# A nanobody against an Anaeromyxobacter glyoxalase-family protein

A tryptophan on a β-strand marked this site, which also took in other strands and neighbouring loops. The target was a glyoxalase/bleomycin resistance protein/dioxygenase from Anaeromyxobacter, and the binder was a 116-residue nanobody. All structures and binding outcomes came from computation, and none was measured.

Target sequence: MLGNRHFTAMLPVTDVARARKFYEEKLGLHATRTLDNGDVLFQGDGGEFALYPREAPPKSDHTAMSWEVPDVRAEVKDLRARGVQFEEYPQLKTKEGVAEVGNETCAWFKDPDGNILCIHHHA

Starting nanobody: QVQLQESGGGLVQAGGSLRLSCAASGNIFSTNLVGWYRQAPGKEREFVAGIKLGDTLYADSVKGRFTISRDNAKNTVYLQMNSLKPEDTAVYYCAALRIVSMEYYWGQGTQVTVSS

Co-folded model of the target and the binder:
Amino acid sequence: MLGNRHFTAMLPVTDVARARKFYEEKLGLHATRTLDNGDVLFQGDGGEFALYPREAPPKSDHTAMSWEVPDVRAEVKDLRARGVQFEEYPQLKTKEGVAEVGNETCAWFKDPDGNILCIHHHA
Amino acid sequence: QVQLQESGGGLVQAGGSLRLSCAASGNIFSTNLVGWYRQAPGKEREFVAGIKLGDTLYADSVKGRFTISRDNAKNTVYLQMNSLKPEDTAVYYCAALRIVSMEYYWGQGTQVTVSS
């Protein structure tokens, strides 16, 4: 049963070394493995993903990955200090990158390849 | 599956009014931001108005003229458009946006034409 097996989410990037620097230096993640084929694995609390090379930028216009955090505004402040630029969405009334919509607080940003990433808190 | 059906478009003279309706299937209003977008010929689709759990938002170009509302019993969202101008001429789309995932679900669109 796959329910008892370790799984890894696959995240496409056009330049693995550039993407690794973003995830390590801007987001504070730590690569746990580099595979012989060049994929770079990251392990977080309860999750794992791999950066893998793709020749073309990702075409998705939806969120590729998200983190639930206890205080979105505190995380936004820390990430902005590290040079992360947050997206502004008029349809969500973002203020300095942060949207409050119902019982969700959310903020979005992109990695260097345009993968959309989200931090959020569900009250 | 989410399905959205617009109605209420048509031809109206400048200064007039129209009310658009968007009937939705499922529990769309509890999990999504529902709103209206419009696309004029040769232009990109732009946000007009949105509503989630009573919170409303309007594009600057329509503030004070358009009102978004919903009827939970009918699972329907409305756009009341007053003081219409020729630049409001567009195909109007109802859309639902899932928060966090940023996934959009679109209706078919309804034509609004404002004559001078």
């Amino acid at each position: 049963m796959l329910g008892n097996r370790h799984f890894t989410a696959m995240l496409p990037v056009t330049d693995v070394a550039r993407a690794r620097k973003f995830y390590e230096e801007k987001l504070g993640l730590h690569a746990t493995r580099t595979l012989d084929n060049g994929d770079v694995l990251f392990q977080g609390d309860g999750g794992e993903f791999a950066l893998y090379p793709r020749e073309a930028p990702p075409k998705s216009d939806h969120t590729a990955m998200s983190w639930e955090v206890p205080d979105v505004r505190a995380e936004v402040k820390d990430l902005r200090a590290r040079g992360v630029q947050f997206e502004e969405y008029p349809q969500l009334k973002t203020k300095e990158g942060v949207a409050e919509v119902g019982n969700e607080t959310c903020a979005w940003f992109k990695d260097p390849d345009g993968n959309i990433l989200c931090i959020h808190h569900h009250a | 599956q989410v399905q959205l059906q617009e109605s209420g478009g048509g031809l109206v003279q400048a200064g007039g009014s129209l009310r658009l309706s968007c009937a939705a299937s499922g529990n769309i209003f509890s999990t999504n931001l529902v709103g209206w977008y419009r696309q004029a010929p040769g232009k990109e689709r732009e946000f007009v108005a949105g509503i989630k759990l009573g919170d409303t938002l309007y594009a600057d170009s329509v503030k004070g003229r358009f009102t978004i509302s919903r009827d939970n019993a009918k699972n329907t969202v409305y756009l009341q458009m007053n003081s219409l101008k020729p630049e409001d001429t567009a195909v109007y789309y109802c859309a639902a946006l899932r928060i966090v995932s940023m996934e959009y679900y679109w209706g078919q669109g309804t034509q609004v034409t404002v004559s001078s």

Residues are numbered sequentially along each chain, without an antibody numbering scheme. In the starting model, the binder's CDR3 loop lay against target Trp108 and Thr63, while CDR2 touched target Leu92, Lys93 and Val101. Each variant was compared with its parent sequence, the best design up to that point.

## 1. Positions 101 and 104

The first variant put glycine in place of Ser101 and asparagine in place of Tyr104, both in CDR3. The serine had made backbone hydrogen bonds with target Thr63, and the tyrosine had hydrogen-bonded to target Gln91. The pair amounted to a large downgrade in predicted binding, and no reliable pose emerged. Glycine may have loosened the loop, or asparagine may have been too short to reach the glutamine.

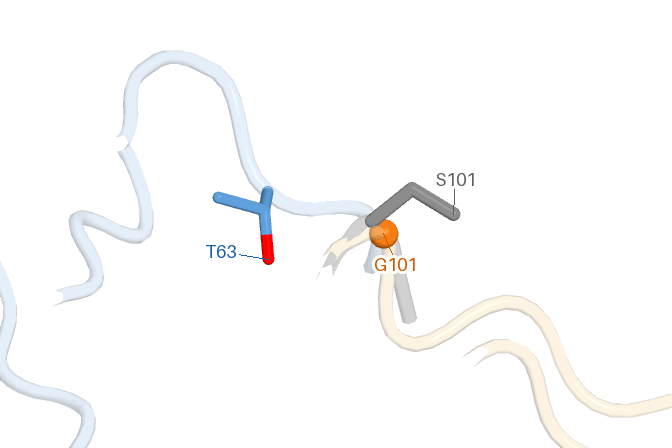
Glycine in place of binder Ser101 near target Thr63, with the old side chain gray, the new one orange and target residues blue. Only one of the repeated predictions is pictured each time, with dashes for its possible hydrogen bonds; the discussion ignores those that don't recur across predictions.

## 2. Position 53

Phenylalanine went in place of CDR2 Leu53, which had only grazed target Gly102 and Asn103. According to the prediction, this variant bound about as well as the parent sequence, which was kept. The ring rested on target Gly102, apparently too marginal a contact to matter.

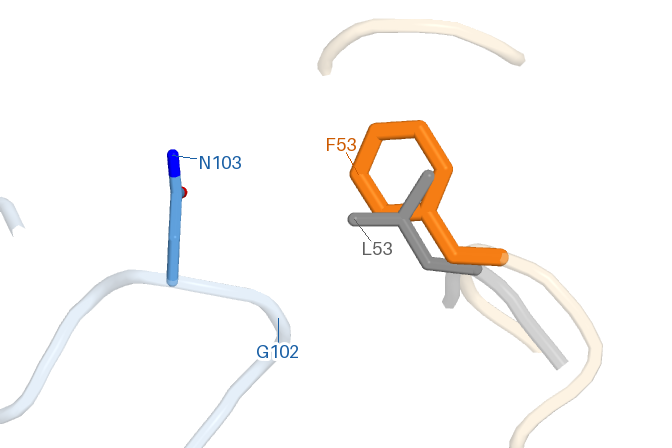
Phenylalanine in place of binder Leu53, beside target Gly102 and Asn103.

## 3. Positions 52 and 101

This variant had phenylalanine in place of CDR2 Lys52, which lay against target Val101, and histidine in place of Ser101, the partner of target Thr63. With both changes, the binder appeared in the model to underperform the parent sequence. Phe52 touched target Val101 and Gly102, and His101 kept the backbone bonds. Target Leu92 gained contact with binder Ile99 but lost it with Met102. These contacts did not reveal which change was costly.

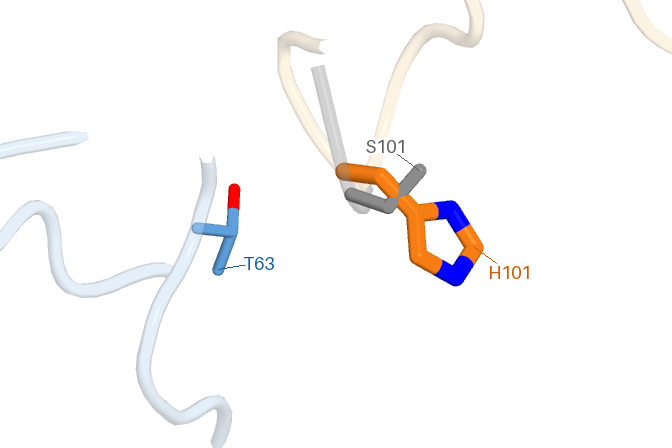
Histidine in place of binder Ser101, beside target Thr63.

## 4. Position 52

Arginine was tried in place of Lys52, the binder residue resting on target Val101. Predicted association was on par with that of the parent sequence, so lysine stayed. Arginine kept the valine contact and added hydrogen bonds to the backbone of target Leu92 and Glu100. The two long, positive side chains seemed interchangeable despite the extra bonds.

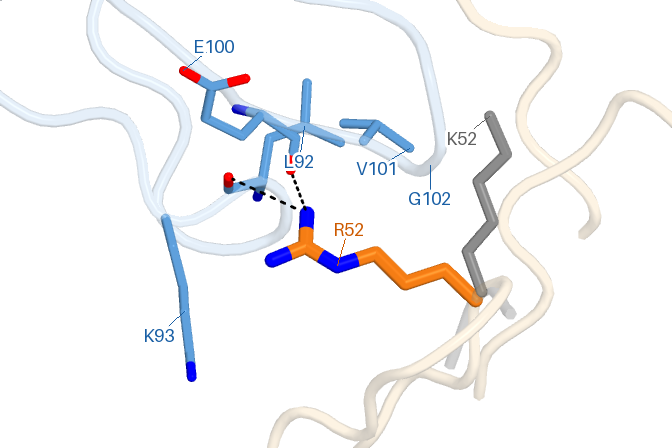
Arginine in place of binder Lys52, with target Leu92, Glu100 and Val101.

## 5. Position 102

Threonine went in place of CDR3 Met102, which had nestled against target Tyr89, Leu92 and Trp108. Set against the parent sequence, this variant was a far weaker predicted binder. It had no dependable pose. A short, branched, polar side chain probably could not fill the hydrophobic space that flexible methionine had reached.

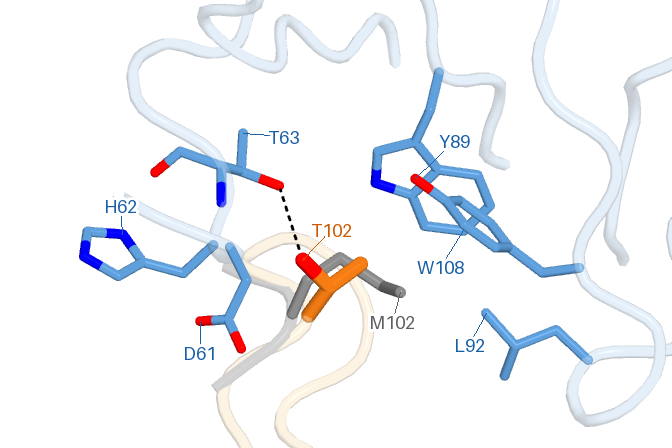
Threonine in place of binder Met102, with target Tyr89, Leu92 and Trp108.

## 6. Positions 99 and 101

Next came leucine in place of CDR3 Ile99, which touched target Val101 and Trp108, and alanine in place of Ser101, which bonded to target Thr63. One would expect this variant to bind more tightly, and it became the parent sequence.

Leu99 kept the old contacts and added target Leu92 and Glu104. Ala101 preserved the backbone bonds, which evidently needed no serine hydroxyl. Binder Lys52 and Leu53 engaged target Asn103, and Val100 reached target Cys118, although Met102 left target Leu92. Leucine's different branching may have seated the loop better, but neither change was tested alone.

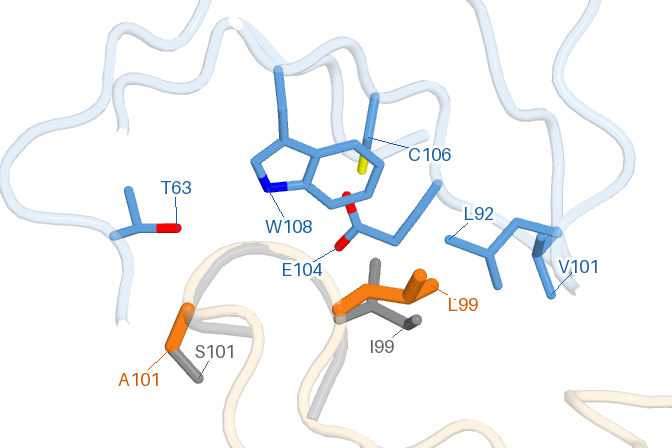
Leucine in place of binder Ile99 and alanine in place of Ser101, with target Thr63, Leu92, Val101 and Trp108.

## 7. Positions 100 and 103

This variant carried tyrosine in place of Val100 and alanine in place of Glu103, both in CDR3. The valine had made backbone hydrogen bonds to target Thr63 and Trp108 and touched Cys118 and His120. The glutamate had merely brushed target His62. The combination counted as a steep downgrade in predicted binding.

Tyr100 kept the backbone bonds and reached target Glu104 and Cys106, but lost Cys118. Binder Lys52 and Leu53 let go of target Asn103, while Ala103 still only brushed target His62. The ring's bulk was a plausible cause, though this pair could not establish that.

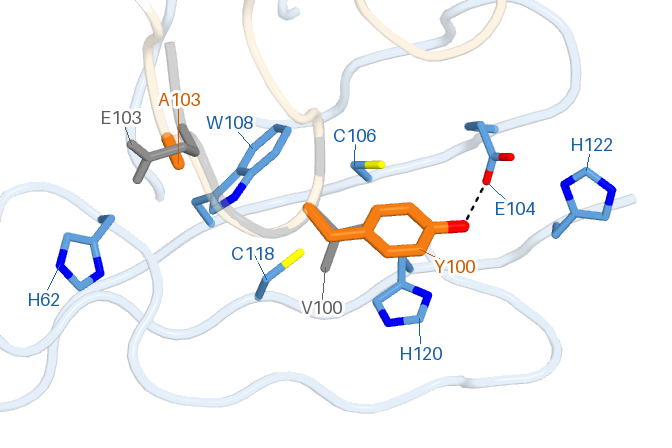
Tyrosine in place of binder Val100 and alanine in place of Glu103, with target His62, Glu104, Cys118 and His120.

## 8. Position 104

Valine went in place of binder Tyr104, the hydrogen-bond partner of target Gln91. The prediction had this variant binding far worse than the parent sequence. The pose shifted, with Val104 against target Leu92, and binder Phe47, Lys52 and Leu53 all lost contacts. Tyrosine's reach and polar tip may have helped hold the binder's orientation.

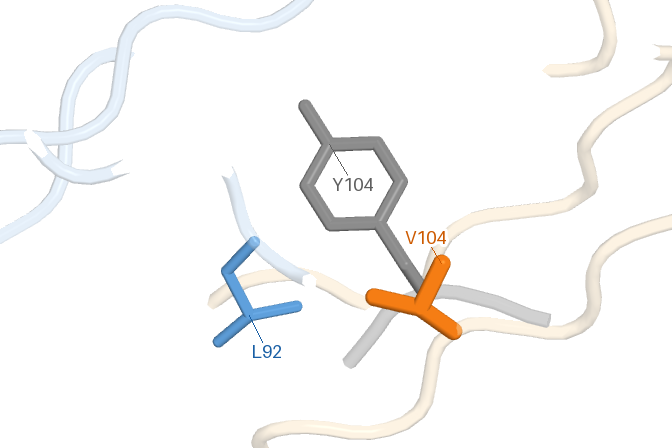
Valine in place of binder Tyr104 near target Leu92, with the old binder laid onto the new pose.

## 9. Position 100

Tyrosine in place of binder Val100, which sat against target Cys118 and His120, was now tried alone. The modelled binder appeared to fall far short of the parent sequence. Tyr100 again hydrogen-bonded to target Glu104, while the contacts with target Cys118 and Asn103 disappeared. Tyrosine was therefore enough to account for the seventh variant's loss, probably because its ring did not fit where valine had.

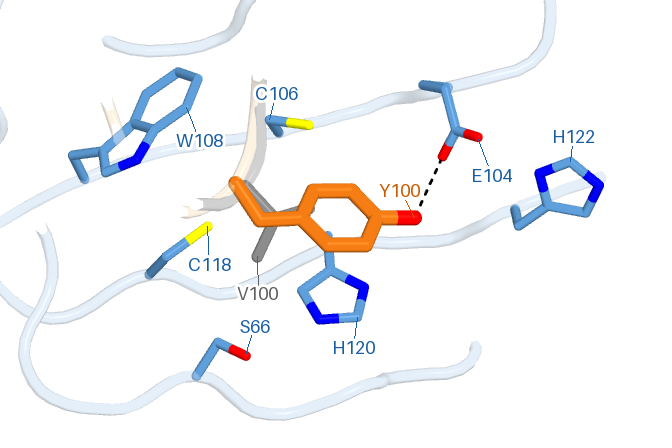
Tyrosine in place of binder Val100, among target Glu104, Cys106, Cys118 and His120.

## 10. Position 55

Threonine went in place of CDR2 Asp55, which had touched target Gly102 and hydrogen-bonded to its backbone. Predicted association was favored over that of the parent sequence, and the change was carried forward. Thr55 kept the bond and leaned on target Val101. Its hydroxyl and methyl groups likely suited this mix of backbone and hydrocarbon, and removing a negative charge near target Glu100 may also have helped.

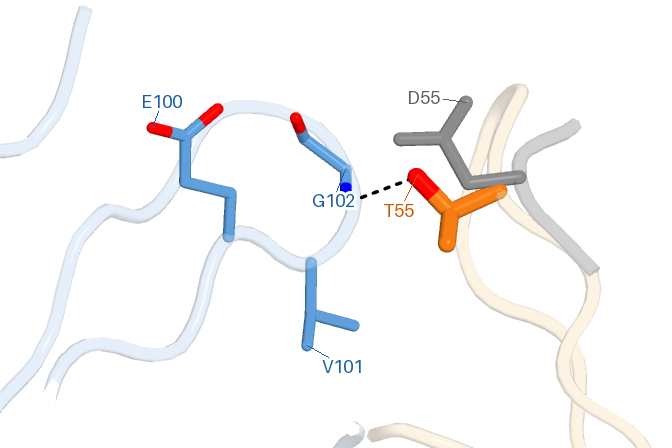
Threonine in place of binder Asp55, beside target Glu100, Val101 and Gly102.

## 11. Position 52

Isoleucine was tried in place of binder Lys52, which by now touched target Val101 and hydrogen-bonded to Asn103. Against the parent sequence, this variant was a much weaker binder in the model. Ile52 still met the valine but made no hydrogen bond, and binder Leu33, Leu53 and Thr55 lost packing contacts. Given the earlier tolerance of arginine, the position seemed to prefer a long, flexible side chain with a positive tip.

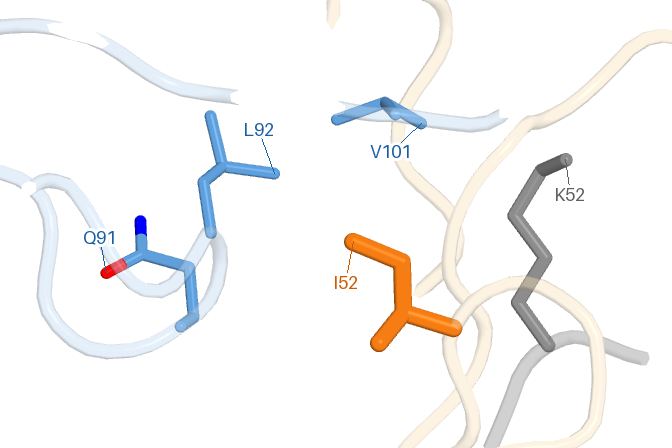
Isoleucine in place of binder Lys52 near target Gln91, Leu92 and Val101, with the old binder laid onto the new pose.

## 12. Position 53

Tryptophan went in place of binder Leu53, now resting on target Gly102 and Asn103. This variant would be expected to bind more weakly than the parent sequence. Trp53 touched the same residues, but binder Lys52 lost its bond to target Asn103. Phenylalanine had been tolerated in an earlier parent, so the larger ring may have crowded this loop.

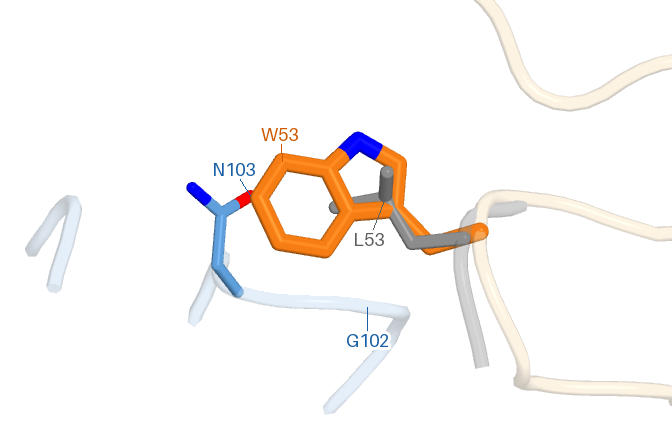
Tryptophan in place of binder Leu53, beside target Gly102 and Asn103.

## 13. Position 100

This variant had glycine in place of binder Val100, whose side chain met target Cys118 and His120. The change was a major downgrade in predicted binding, and the model found no convincing pose. Glycine presumably left a gap and loosened a backbone that had bonded to target Thr63 and Trp108. Together with the tyrosine result, this suggested a narrow size preference.

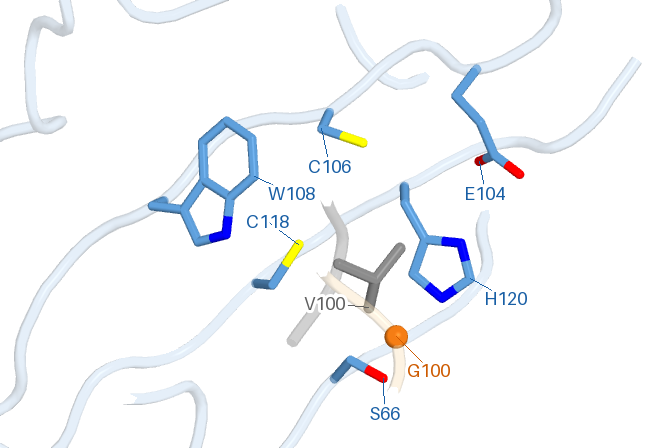
Glycine in place of binder Val100 near target Trp108, Cys118 and His120, with the variant laid onto the earlier design's pose.

## 14. Positions 57 and 102

Alanine went in place of CDR2 Leu57, which had touched target Leu92 and Lys93. Phenylalanine went in place of binder Met102, which lay against target Tyr89 and Trp108. According to the prediction, the variant bound far worse than the parent sequence.

Phe102 kept both aromatic neighbours, but Ala57 lost target Leu92. Target Lys93 gained a backbone hydrogen bond from binder Thr56, while losing one from Tyr58 and its salt bridge with Asp60. Either lost leucine packing or a rigid ring in methionine's space could have been responsible.

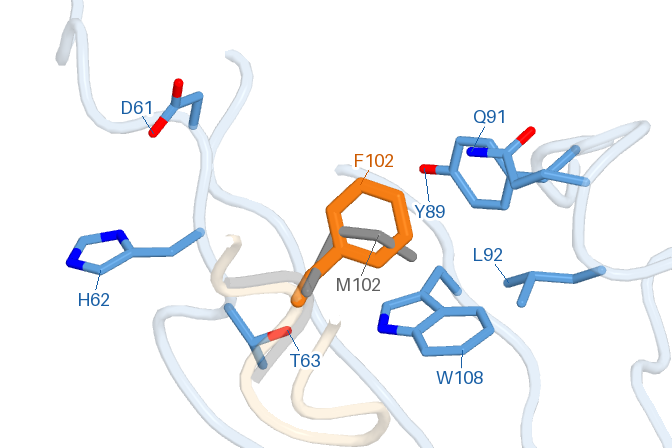
Phenylalanine in place of binder Met102, with target Tyr89, Leu92 and Trp108.

## 15. Positions 29 and 33

Two CDR1 changes put leucine in place of Phe29, which had no lasting target contact, and tyrosine in place of Leu33, which touched target Val101. With these, the binder appeared in the model to outbind the parent sequence, and both were retained.

Tyr33 lay against target Gln91, Leu92 and Val101 and hydrogen-bonded to the Gln91 backbone. Binder Tyr37 and Leu97 gained contacts with target Gln91 and Leu92, respectively. Leu29 stayed clear of the target, making tyrosine the likelier contributor, though it was not tested alone.

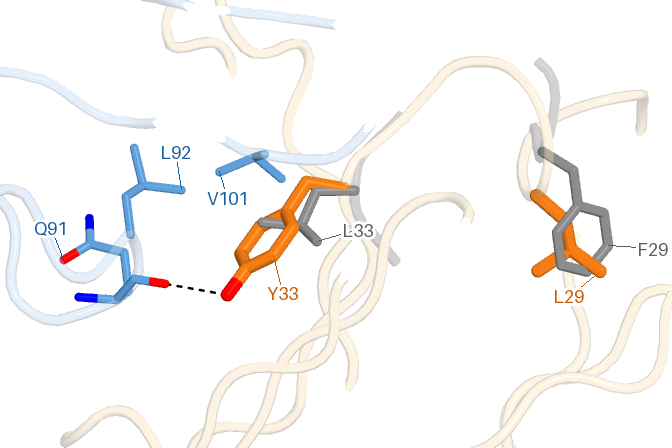
Tyrosine in place of binder Leu33 and leucine in place of Phe29, with target Gln91, Leu92 and Val101.

## 16. Positions 33 and 99

This variant put tryptophan in place of binder Tyr33, the partner of target Gln91, Leu92 and Val101. It also put phenylalanine in place of binder Leu99, which touched target Leu92, Val101, Glu104 and Trp108. Predicted association was strongly disfavored relative to the parent sequence.

Phe99 added target Cys106, but Trp33 and binder Tyr37 both lost target Gln91. The missing tyrosine hydroxyl, or crowding by two larger side chains, could explain the decline.

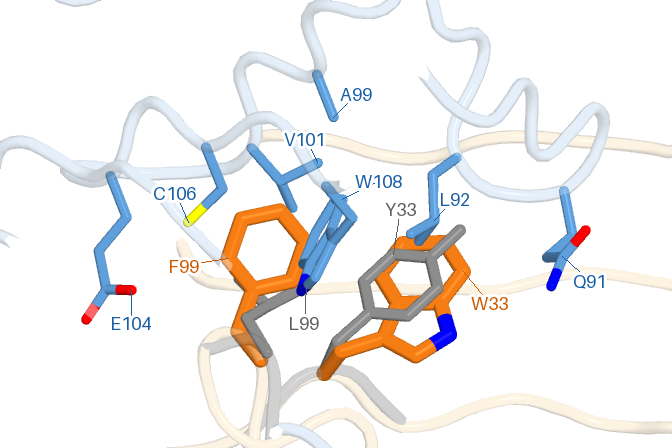
Phenylalanine in place of binder Leu99 and tryptophan in place of Tyr33, with target Gln91, Leu92, Val101 and Trp108.

## The final design

The fifteenth variant was the best overall, with a confidently modelled interface and far better predicted binding than the start. It carried five changes: Leu29, Tyr33, Thr55, Leu99 and Ala101.

Final nanobody: QVQLQESGGGLVQAGGSLRLSCAASGNILSTNYVGWYRQAPGKEREFVAGIKLGTTLYADSVKGRFTISRDNAKNTVYLQMNSLKPEDTAVYYCAALRLVAMEYYWGQGTQVTVSS

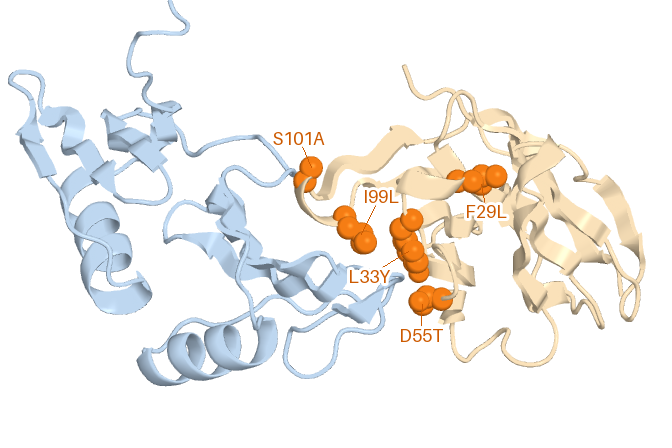
The whole final complex, with the target pale blue, the binder pale orange and side chains that differ from the start as orange spheres.

## What this target wants

The predictions favored a closely fitted, hydrophobic CDR3. Leu99 spanned target Leu92, Val101 and Trp108, compact Val100 met target Cys118 and His120, and flexible Met102 lay against target Tyr89 and Trp108. The backbone at binder positions 100 and 101 bonded to target Thr63, with alanine sufficient at 101.

Around this core, the predictions favored side chains that combined packing with polar groups: tyrosines at binder positions 33 and 104 facing target Gln91, threonine at 55 against target Val101 and Gly102, and lysine or arginine at 52. Binder Leu57, Tyr58 and Asp60 held target Lys93, although binder Lys63 left a like charge nearby.

The single changes they disfavored were isoleucine at binder position 52, tryptophan at 53, glycine or tyrosine at 100, threonine at 102 and valine at 104. Larger side chains often added contacts without improving predicted binding, so fit appeared to matter more than bulk.